Reading a nanobody interface on an acyl-CoA thioesterase

An isoleucine on a loop of the target, an acyl-CoA thioesterase from the PVC group, meets side chains from both CDR1 and CDR2 of the starting nanobody. Beside it, strands and helices make up the rest of the site. All structures and binding outcomes here are computed predictions, with no experiment behind them.

Target sequence: MRVPDEVIDENGHVNNVAYVQWMQDVAIRHFRALGGEEALGESGATWVARAHRIEYLRPAFAGDALEIATWIADVGRVSSKRCYEFFRAGEEKPLARGETDWVLVDIASGRPKRIPENLHALFKRG

Starting nanobody: QVQLVESGGGLVQAGGSLRLSCTASGRTFDIKIMAWFRQAPGKERDRVSAISVLFGSTWYHDSVKGRFTISRDNAKNTVYLQMNSLKPEDTAVYYCAAGGLDDDDPDGMEYYWGQGTQVTVSS

Backbone model:
Amino acid sequence: MRVPDEVIDENGHVNNVAYVQWMQDVAIRHFRALGGEEALGESGATWVARAHRIEYLRPAFAGDALEIATWIADVGRVSSKRCYEFFRAGEEKPLARGETDWVLVDIASGRPKRIPENLHALFKRG
Amino acid sequence: QVQLVESGGGLVQAGGSLRLSCTASGRTFDIKIMAWFRQAPGKERDRVSAISVLFGSTWYHDSVKGRFTISRDNAKNTVYLQMNSLKPEDTAVYYCAAGGLDDDDPDGMEYYWGQGTQVTVSS
């Protein structure tokens, strides 16, 4: 992806908050690419982000080409931990690392919902 | 904290349509789910529809499936309920609700409510 001008702060680098949006965007894309929406079906469940943790290692700038690696590190009863690493294209050292606690909730009530076994299997393959 | 303002209610004949809207303001960064409920006279408040903020996944009560559509505009923190093929039994006060993380239960949701908007469907 390319860094847009809208996320550049007064110091000329990417605003730290932009990383949160990118973590959420890539998590949604990866979940969909794994077939996660099909696996949830009409269960009435959705994911909400409970917490994000981010290490900012090196700055990114307008026009940078970023590569984002993401994977699911752990799957519990109602939550999963997702990890992220951000790289400038062609660089081996990350610009940032992130983690998100994702909780499965019932859409109607908002209460935590048990992650079904077919999702556990899907997350192990991806 | 979070304020919710509904609009779009009114009187409509059976078979007609209405579009409700609800705008959230205040400390909206925690809102994870937005929903519509309704309460008919002498009855308890019932869930009608809900939408997740991040995934856009939707839920509908069986009594409104195929007739009502929930949608949202993320930039405006606004949720809509398009109500088609309205029936007299849809007559109710419709409430907007927004769910966020519960400060006292990190695995739970805390809900905020609007004041409601009247929808009346005449036969």
């Amino acid at each position: 992806m390319r860094v847009p001008d809208e996320v550049i702060d007064e110091n000329g680098h990417v605003n730290n908050v932009a990383y949160v949006q990118w973590m959420q965007d890539v998590a949604i894309r990866h979940f969909r690419a794994l077939g996660g929406e099909e696996a949830l079906g009409e269960s009435g469940a959705t994911w909400v982000a409970r917490a994000h943790r981010i290490e900012y290692l090196r700055p990114a700038f307008a026009g940078d080409a970023l590569e984002i690696a993401t994977w699911i590190a752990d799957v519990g009863r109602v939550s999963s931990k997702r990890c992220y690493e951000f790289f400038r294209a062609g660089e081996e050292k990350p610009l940032a690392r992130g983690e998100t606690d994702w909780v499965l909730v019932d859409i109607a009530s908002g209460r935590p919902k048990r992650i079904p076994e077919n999702l556990h299997a899907l997350f192990k393959r991806g | 904290q979070v304020q919710l303002v509904e609009s779009g209610g009114g009187l409509v004949q059976a078979g007609g349509s209405l579009r409700l809207s609800c705008t959230a303001s205040g400390r909206t960064f925690d809102i994870k789910i937005m929903a519509w409920f309704r309460q008919a006279p002498g009855k308890e408040r019932d869930r009608v529809s809900a939408i997740s903020v991040l995934f856009g996944s939707t839920w509908y009560h069986d009594s409104v499936k195929g007739r009502f559509t929930i949608s949202r505009d993320n930039a405006k923190n606004t949720v809509y309920l398009q109500m088609n093929s309205l029936k007299p039994e849809d007559t109710a006060v419709y409430y907007c609700a927004a769910g966020g993380l519960d400060d006292d239960d990190p695995d739970g949701m805390e809900y905020y409510w609007g004041q409601g908007t009247q929808v009346t469907v005449s036969s």

Numbering is sequential along each chain, not by an antibody scheme. Every replacement is in the binder, and each trial is compared with the parent, the best design so far.

Is weaker binding predicted for Ile33 to Phe in CDR1 with Leu54 to Asn in CDR2? Yes, far weaker binding is predicted. Phe33 still meets target Ile107. Asn54 stays against target Trp102 but trades nonpolar contact with target Gln24 for a hydrogen bond. Crowding at 33 or polarity at 54 could be responsible.

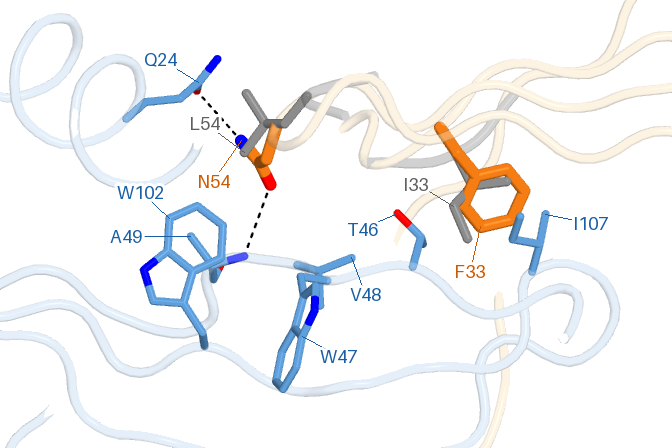
Ile33 to Phe and Leu54 to Asn near target Gln24, Trp102 and Ile107, with old side chains gray, new ones orange and target residues blue. Throughout, dashed lines are the polar contacts of just the one model drawn; the text counts only contacts that most of the models share.

Do Phe55 to Tyr and Thr58 to Ser, both in CDR2, increase binding, decrease it or leave it unchanged? Predicted binding decreases. Tyr55 keeps the hydrophobic contacts with target Ile28, Phe31 and Trp47, but the hydrogen bond from its backbone to target Arg32 disappears, a possible cause. Position 58 only grazes target Ile107 either way.

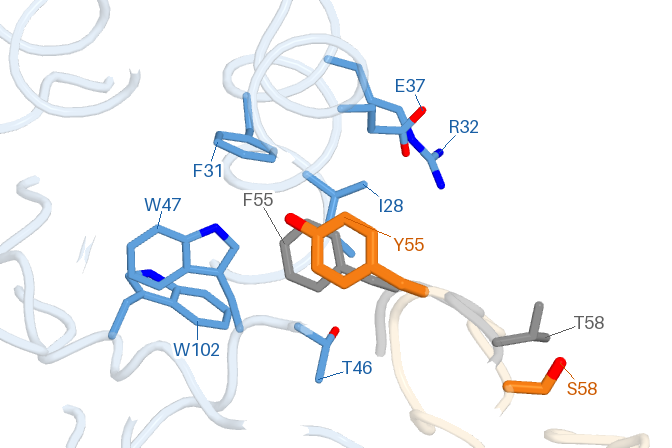
Phe55 to Tyr and Thr58 to Ser, with target Ile28, Phe31, Arg32 and Trp47.

Is Ala50 to Met in CDR2 something I would regret ordering? Probably, as predicted binding worsens. Alanine only brushes target Ile107, whereas methionine presses against it and neighboring Ala108. Added contact need not help, and the longer chain may be too bulky here.

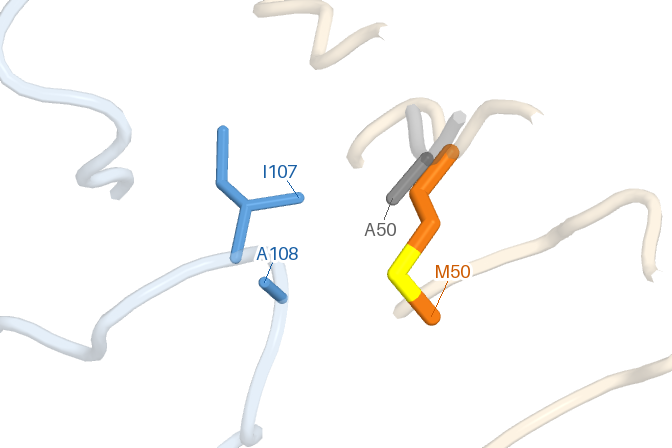
Ala50 to Met beside target Ile107 and Ala108.

Do Leu54 to Thr and Phe55 to Met make the binder stickier? No, it is predicted to be less sticky. Thr54 keeps target Trp102 but no longer reaches Gln24. Met55 retains the phenylalanine's partners, though a flexible chain may fit them less snugly than a ring.

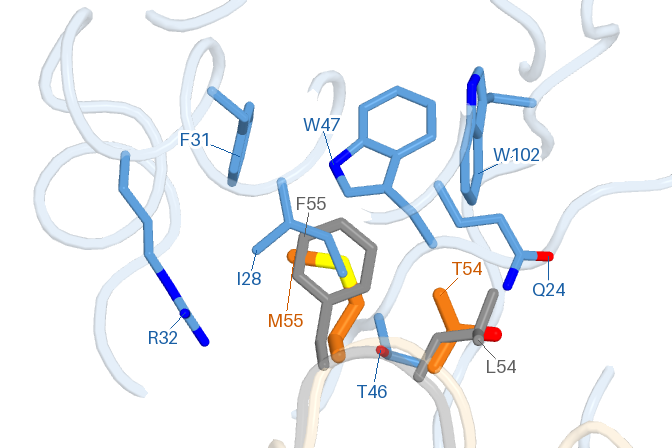
Leu54 to Thr and Phe55 to Met among target Gln24, Ile28, Phe31, Trp47 and Trp102.

Would swapping the parent for the Lys32 to Leu variant improve our hit? No, this CDR1 replacement is a predicted setback. Both side chains rest on target Val48, but only lysine can donate the hydrogen bond to the backbone of target Ala49, which probably explains the loss.

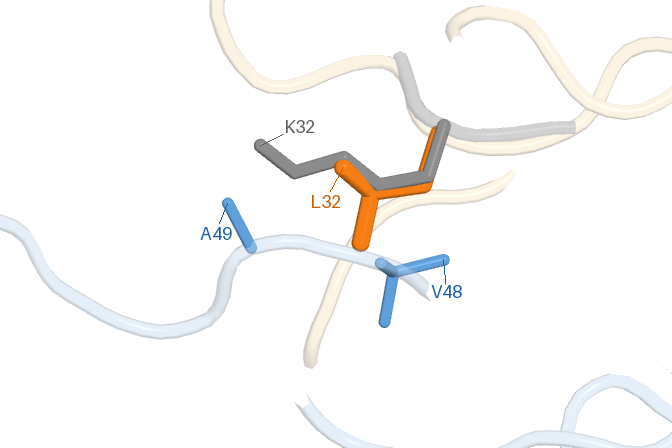
Lys32 to Leu next to target Val48 and Ala49.

Does Tyr111 to Trp in CDR3 compromise binding? No, it is a predicted improvement and enters the parent. Tyrosine skims target Ala108, Ser109 and Gly110, and tryptophan skims just Ala108 and Ser109. These faint contacts do not explain the gain.

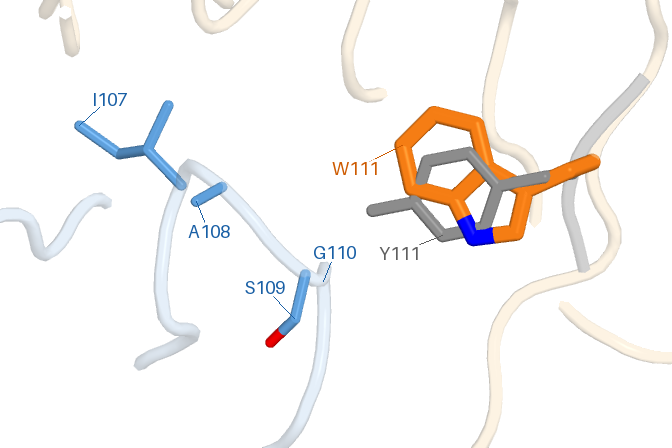
Tyr111 to Trp beside the target loop from Ile107 to Gly110.

Is the Asp103 to Glu variant, in CDR3, predicted to bind less well than the parent? No, comparable binding is expected, and the parent stays. Neither acid makes lasting contact with the target.

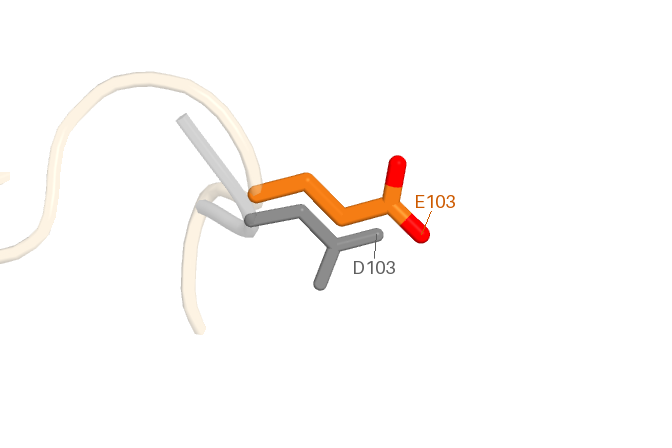
Asp103 to Glu, with no target residue close enough to draw.

How should we classify Phe55 to Trp together with Asp107 to Glu in CDR3? Predicted binding is about unchanged, so neither is kept. Trp55 preserves the old contacts, reaches target Trp102 and adds a hydrogen bond to the backbone of target Trp47. Glu107 loses aspartate's salt bridge with target Arg50 and loosens contact with target Pro112. Gain and loss may cancel.

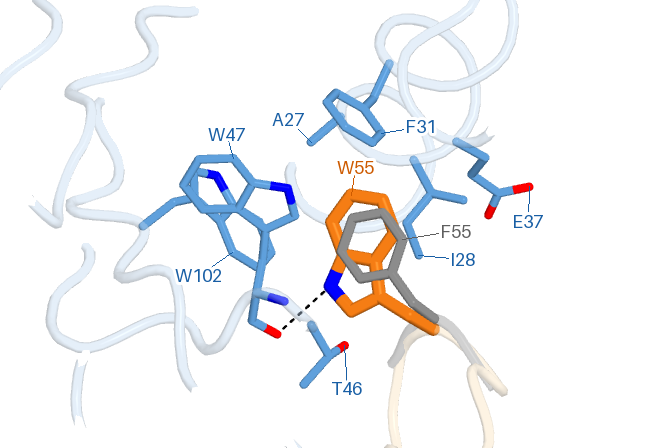
Phe55 to Trp among target Ile28, Phe31, Trp47 and Trp102.

Would I regret ordering Ser57 to Lys in CDR2 with Pro106 to Gly in CDR3? No, predicted binding improves, and both are carried forward. Serine only brushed the target, but lysine lies along its Thr46, hydrogen-bonds to its Ala45 backbone and forms a salt bridge with its Glu37. Gly106 gives up proline's faint contact with target Arg50. Lysine is the likelier contributor, although neither is tested alone.

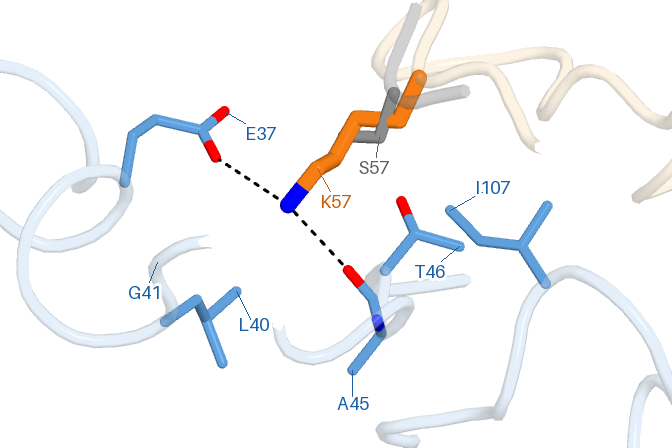
Ser57 to Lys with target Glu37, Ala45 and Thr46.

Is the binder stickier with Phe55 to Leu and, in CDR3, Leu101 to Lys? No, the prediction is less sticky. Leu55 loses target Phe31 and the hydrogen bond to target Arg32. Lys101 abandons leucine's contacts with target Val48 and Arg50, perhaps repelled by the arginine. Binder Lys57 also loses its bond to target Ala45.

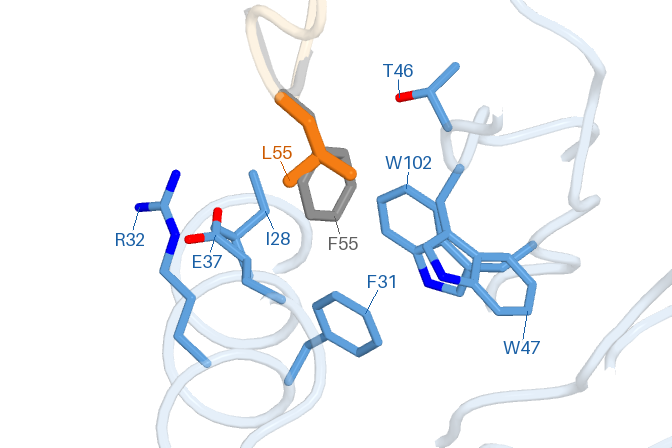
Phe55 to Leu near target Ile28, Phe31, Arg32 and Trp47.

Would Thr58 to Met with Asp103 to Glu improve our hit? No, it is a lateral move in the predictions, and the parent remains. Met58 drops threonine's slight contact with target Ile107, and position 103 again has no steady partner.

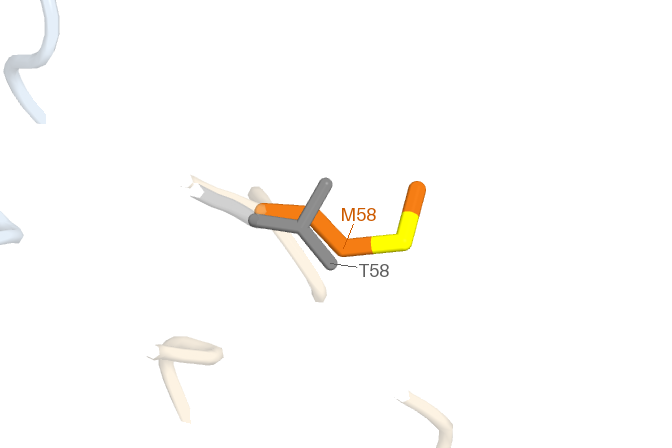
Thr58 to Met, with no target residue near enough to show.

Does Thr58 to Met with Leu101 to Trp compromise binding? No, it is predicted to match the parent, which is retained. Position 58 still grazes target Ile107. Trp101 keeps target Val48 and Arg50 and adds Val103, suggesting room for a larger hydrophobic group without clear benefit.

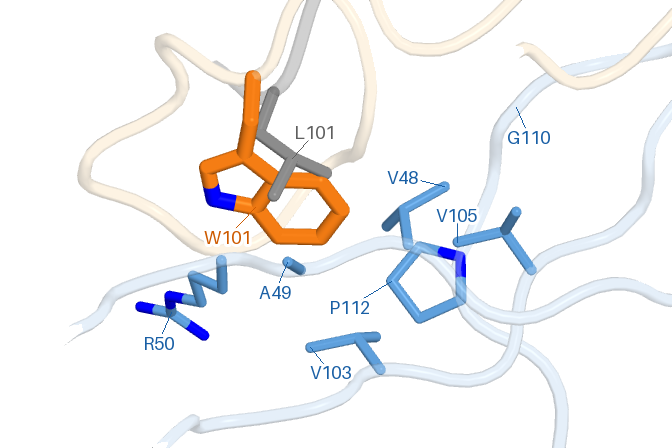
Leu101 to Trp against target Val48, Arg50 and Val103.

Would one anticipate a drop in predicted binding from Phe55 to Asp with Lys57 to His? Yes, much weaker binding is predicted. Asp55 hydrogen-bonds to target Thr46 but forfeits the hydrophobic contacts and puts negative charge near target Glu37. His57 offers that glutamate a hydrogen bond in place of a salt bridge. Both changes plausibly hurt.

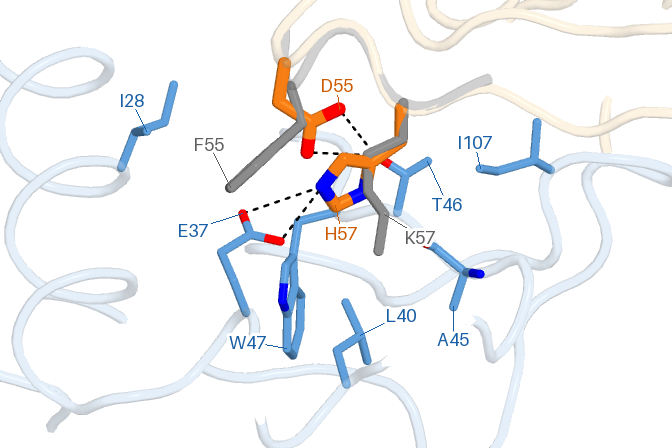
Phe55 to Asp and Lys57 to His around target Ile28, Glu37, Thr46 and Trp47.

Does binding rise, fall or hold with Gly100 to Val and Asp103 to Glu, both in CDR3? Predicted binding rises, and both join the parent. Neither position steadily touches the target before or after, so contacts offer no explanation. Since Glu103 alone made no clear difference earlier, valine is the likelier cause, perhaps by stiffening the loop.

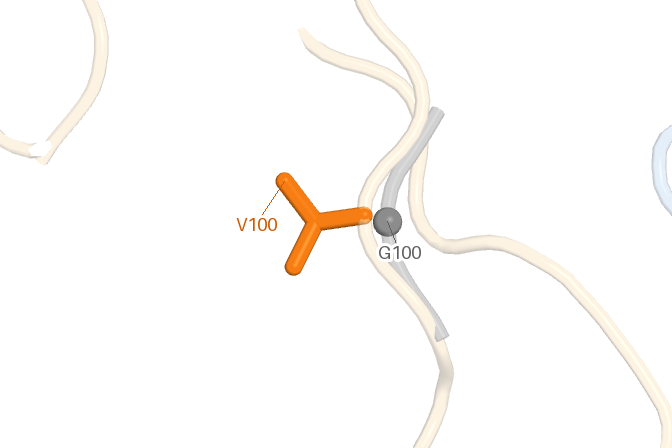
Gly100 to Val, with no target residue within drawing range.

Is Ser52 to Arg in CDR2 an order I would regret? Probably, since predicted binding is far worse. Serine sits against target Thr46 and hydrogen-bonds to it. The variant cannot be placed reliably on the target, so its contacts are unknown, but arginine may simply not fit.

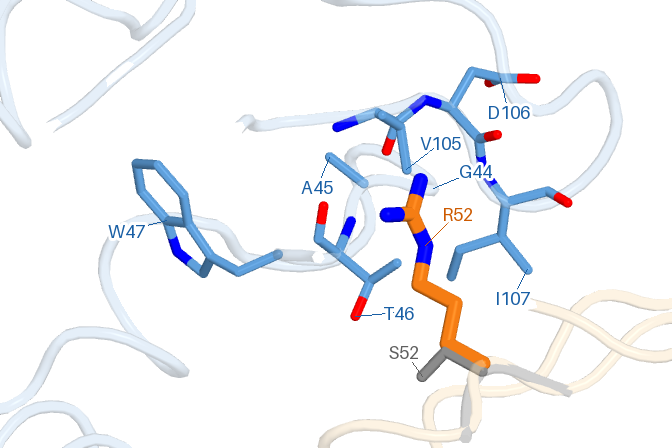
Ser52 to Arg, laid onto the parent's pose, near target Thr46, Trp47 and Ile107.

Does Ile33 to Trp make the binder stickier? No, it is predicted to be far less sticky. The side chain leaves target Ile107 for Val48 and Gly110, and binder Lys57 loses its bond to target Ala45. Together with the Phe33 variant, this suggests that rings fit poorly here.

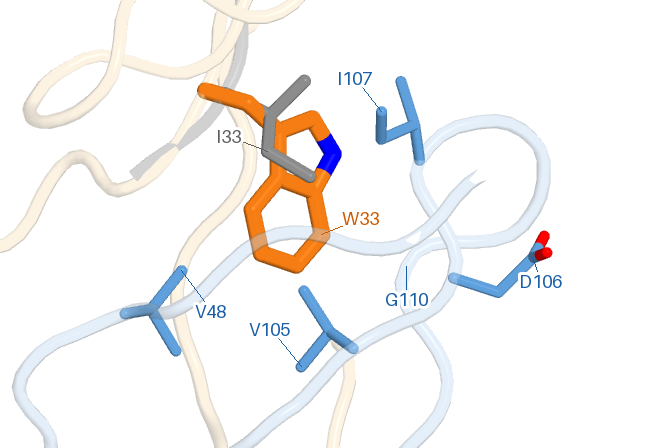
Ile33 to Trp among target Val48, Ile107 and Gly110.

Would Gly108 to Ser with Met109 to Phe, both in CDR3, improve our hit? No, a setback is predicted. Ser108 loses glycine's light touch on target Pro112, while Phe109 lies against target Gly110 as methionine did. So small a shift does not clearly explain the decline.

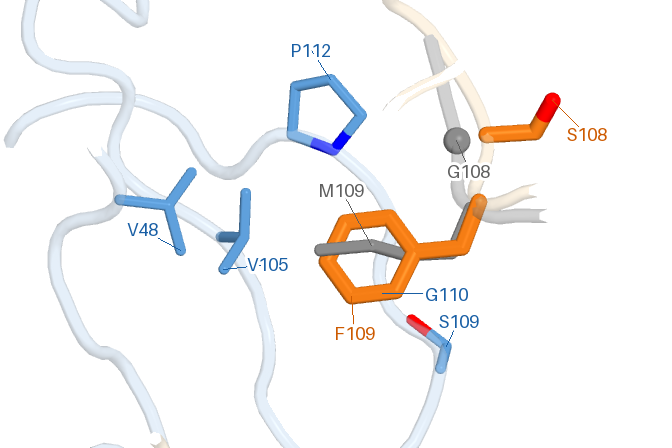
Gly108 to Ser and Met109 to Phe beside target Gly110 and Pro112.

The best design overall carries Ser57 to Lys, Gly100 to Val, Asp103 to Glu, Pro106 to Gly and Tyr111 to Trp. It is predicted to bind far better than the start, with a confidently modelled interface.

Final nanobody: QVQLVESGGGLVQAGGSLRLSCTASGRTFDIKIMAWFRQAPGKERDRVSAISVLFGKTWYHDSVKGRFTISRDNAKNTVYLQMNSLKPEDTAVYYCAAGVLDEDDGDGMEWYWGQGTQVTVSS

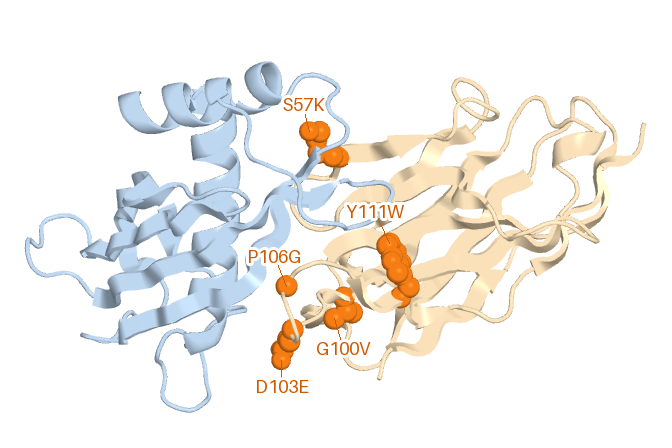
The final complex, with the target pale blue, the binder pale orange and side chains that differ from the start as orange spheres.

For this target, the predictions favor a hydrophobic CDR2 tip, with binder Leu54 against target Gln24 and Trp102, and Phe55, or possibly tryptophan, among target Ile28, Phe31 and Trp47. They favor lysines at binder 32 and 57 to reach the target's strand backbone, with Lys57 also pairing with target Glu37. Small residues suit binder 50 and 52, and a hydrophobic one suits 101. The target's Ile107 and Ala108 loop is held by binder Ile33, Trp59 and framework Arg47, the latter two untested. Trp111 and probably Val100 help with little or no direct contact.

The predictions discourage rings at binder 33, long side chains at 50 or 52 and, judging from paired replacements, polar residues at 54, an acid near target Glu37 or a positive charge facing target Arg50.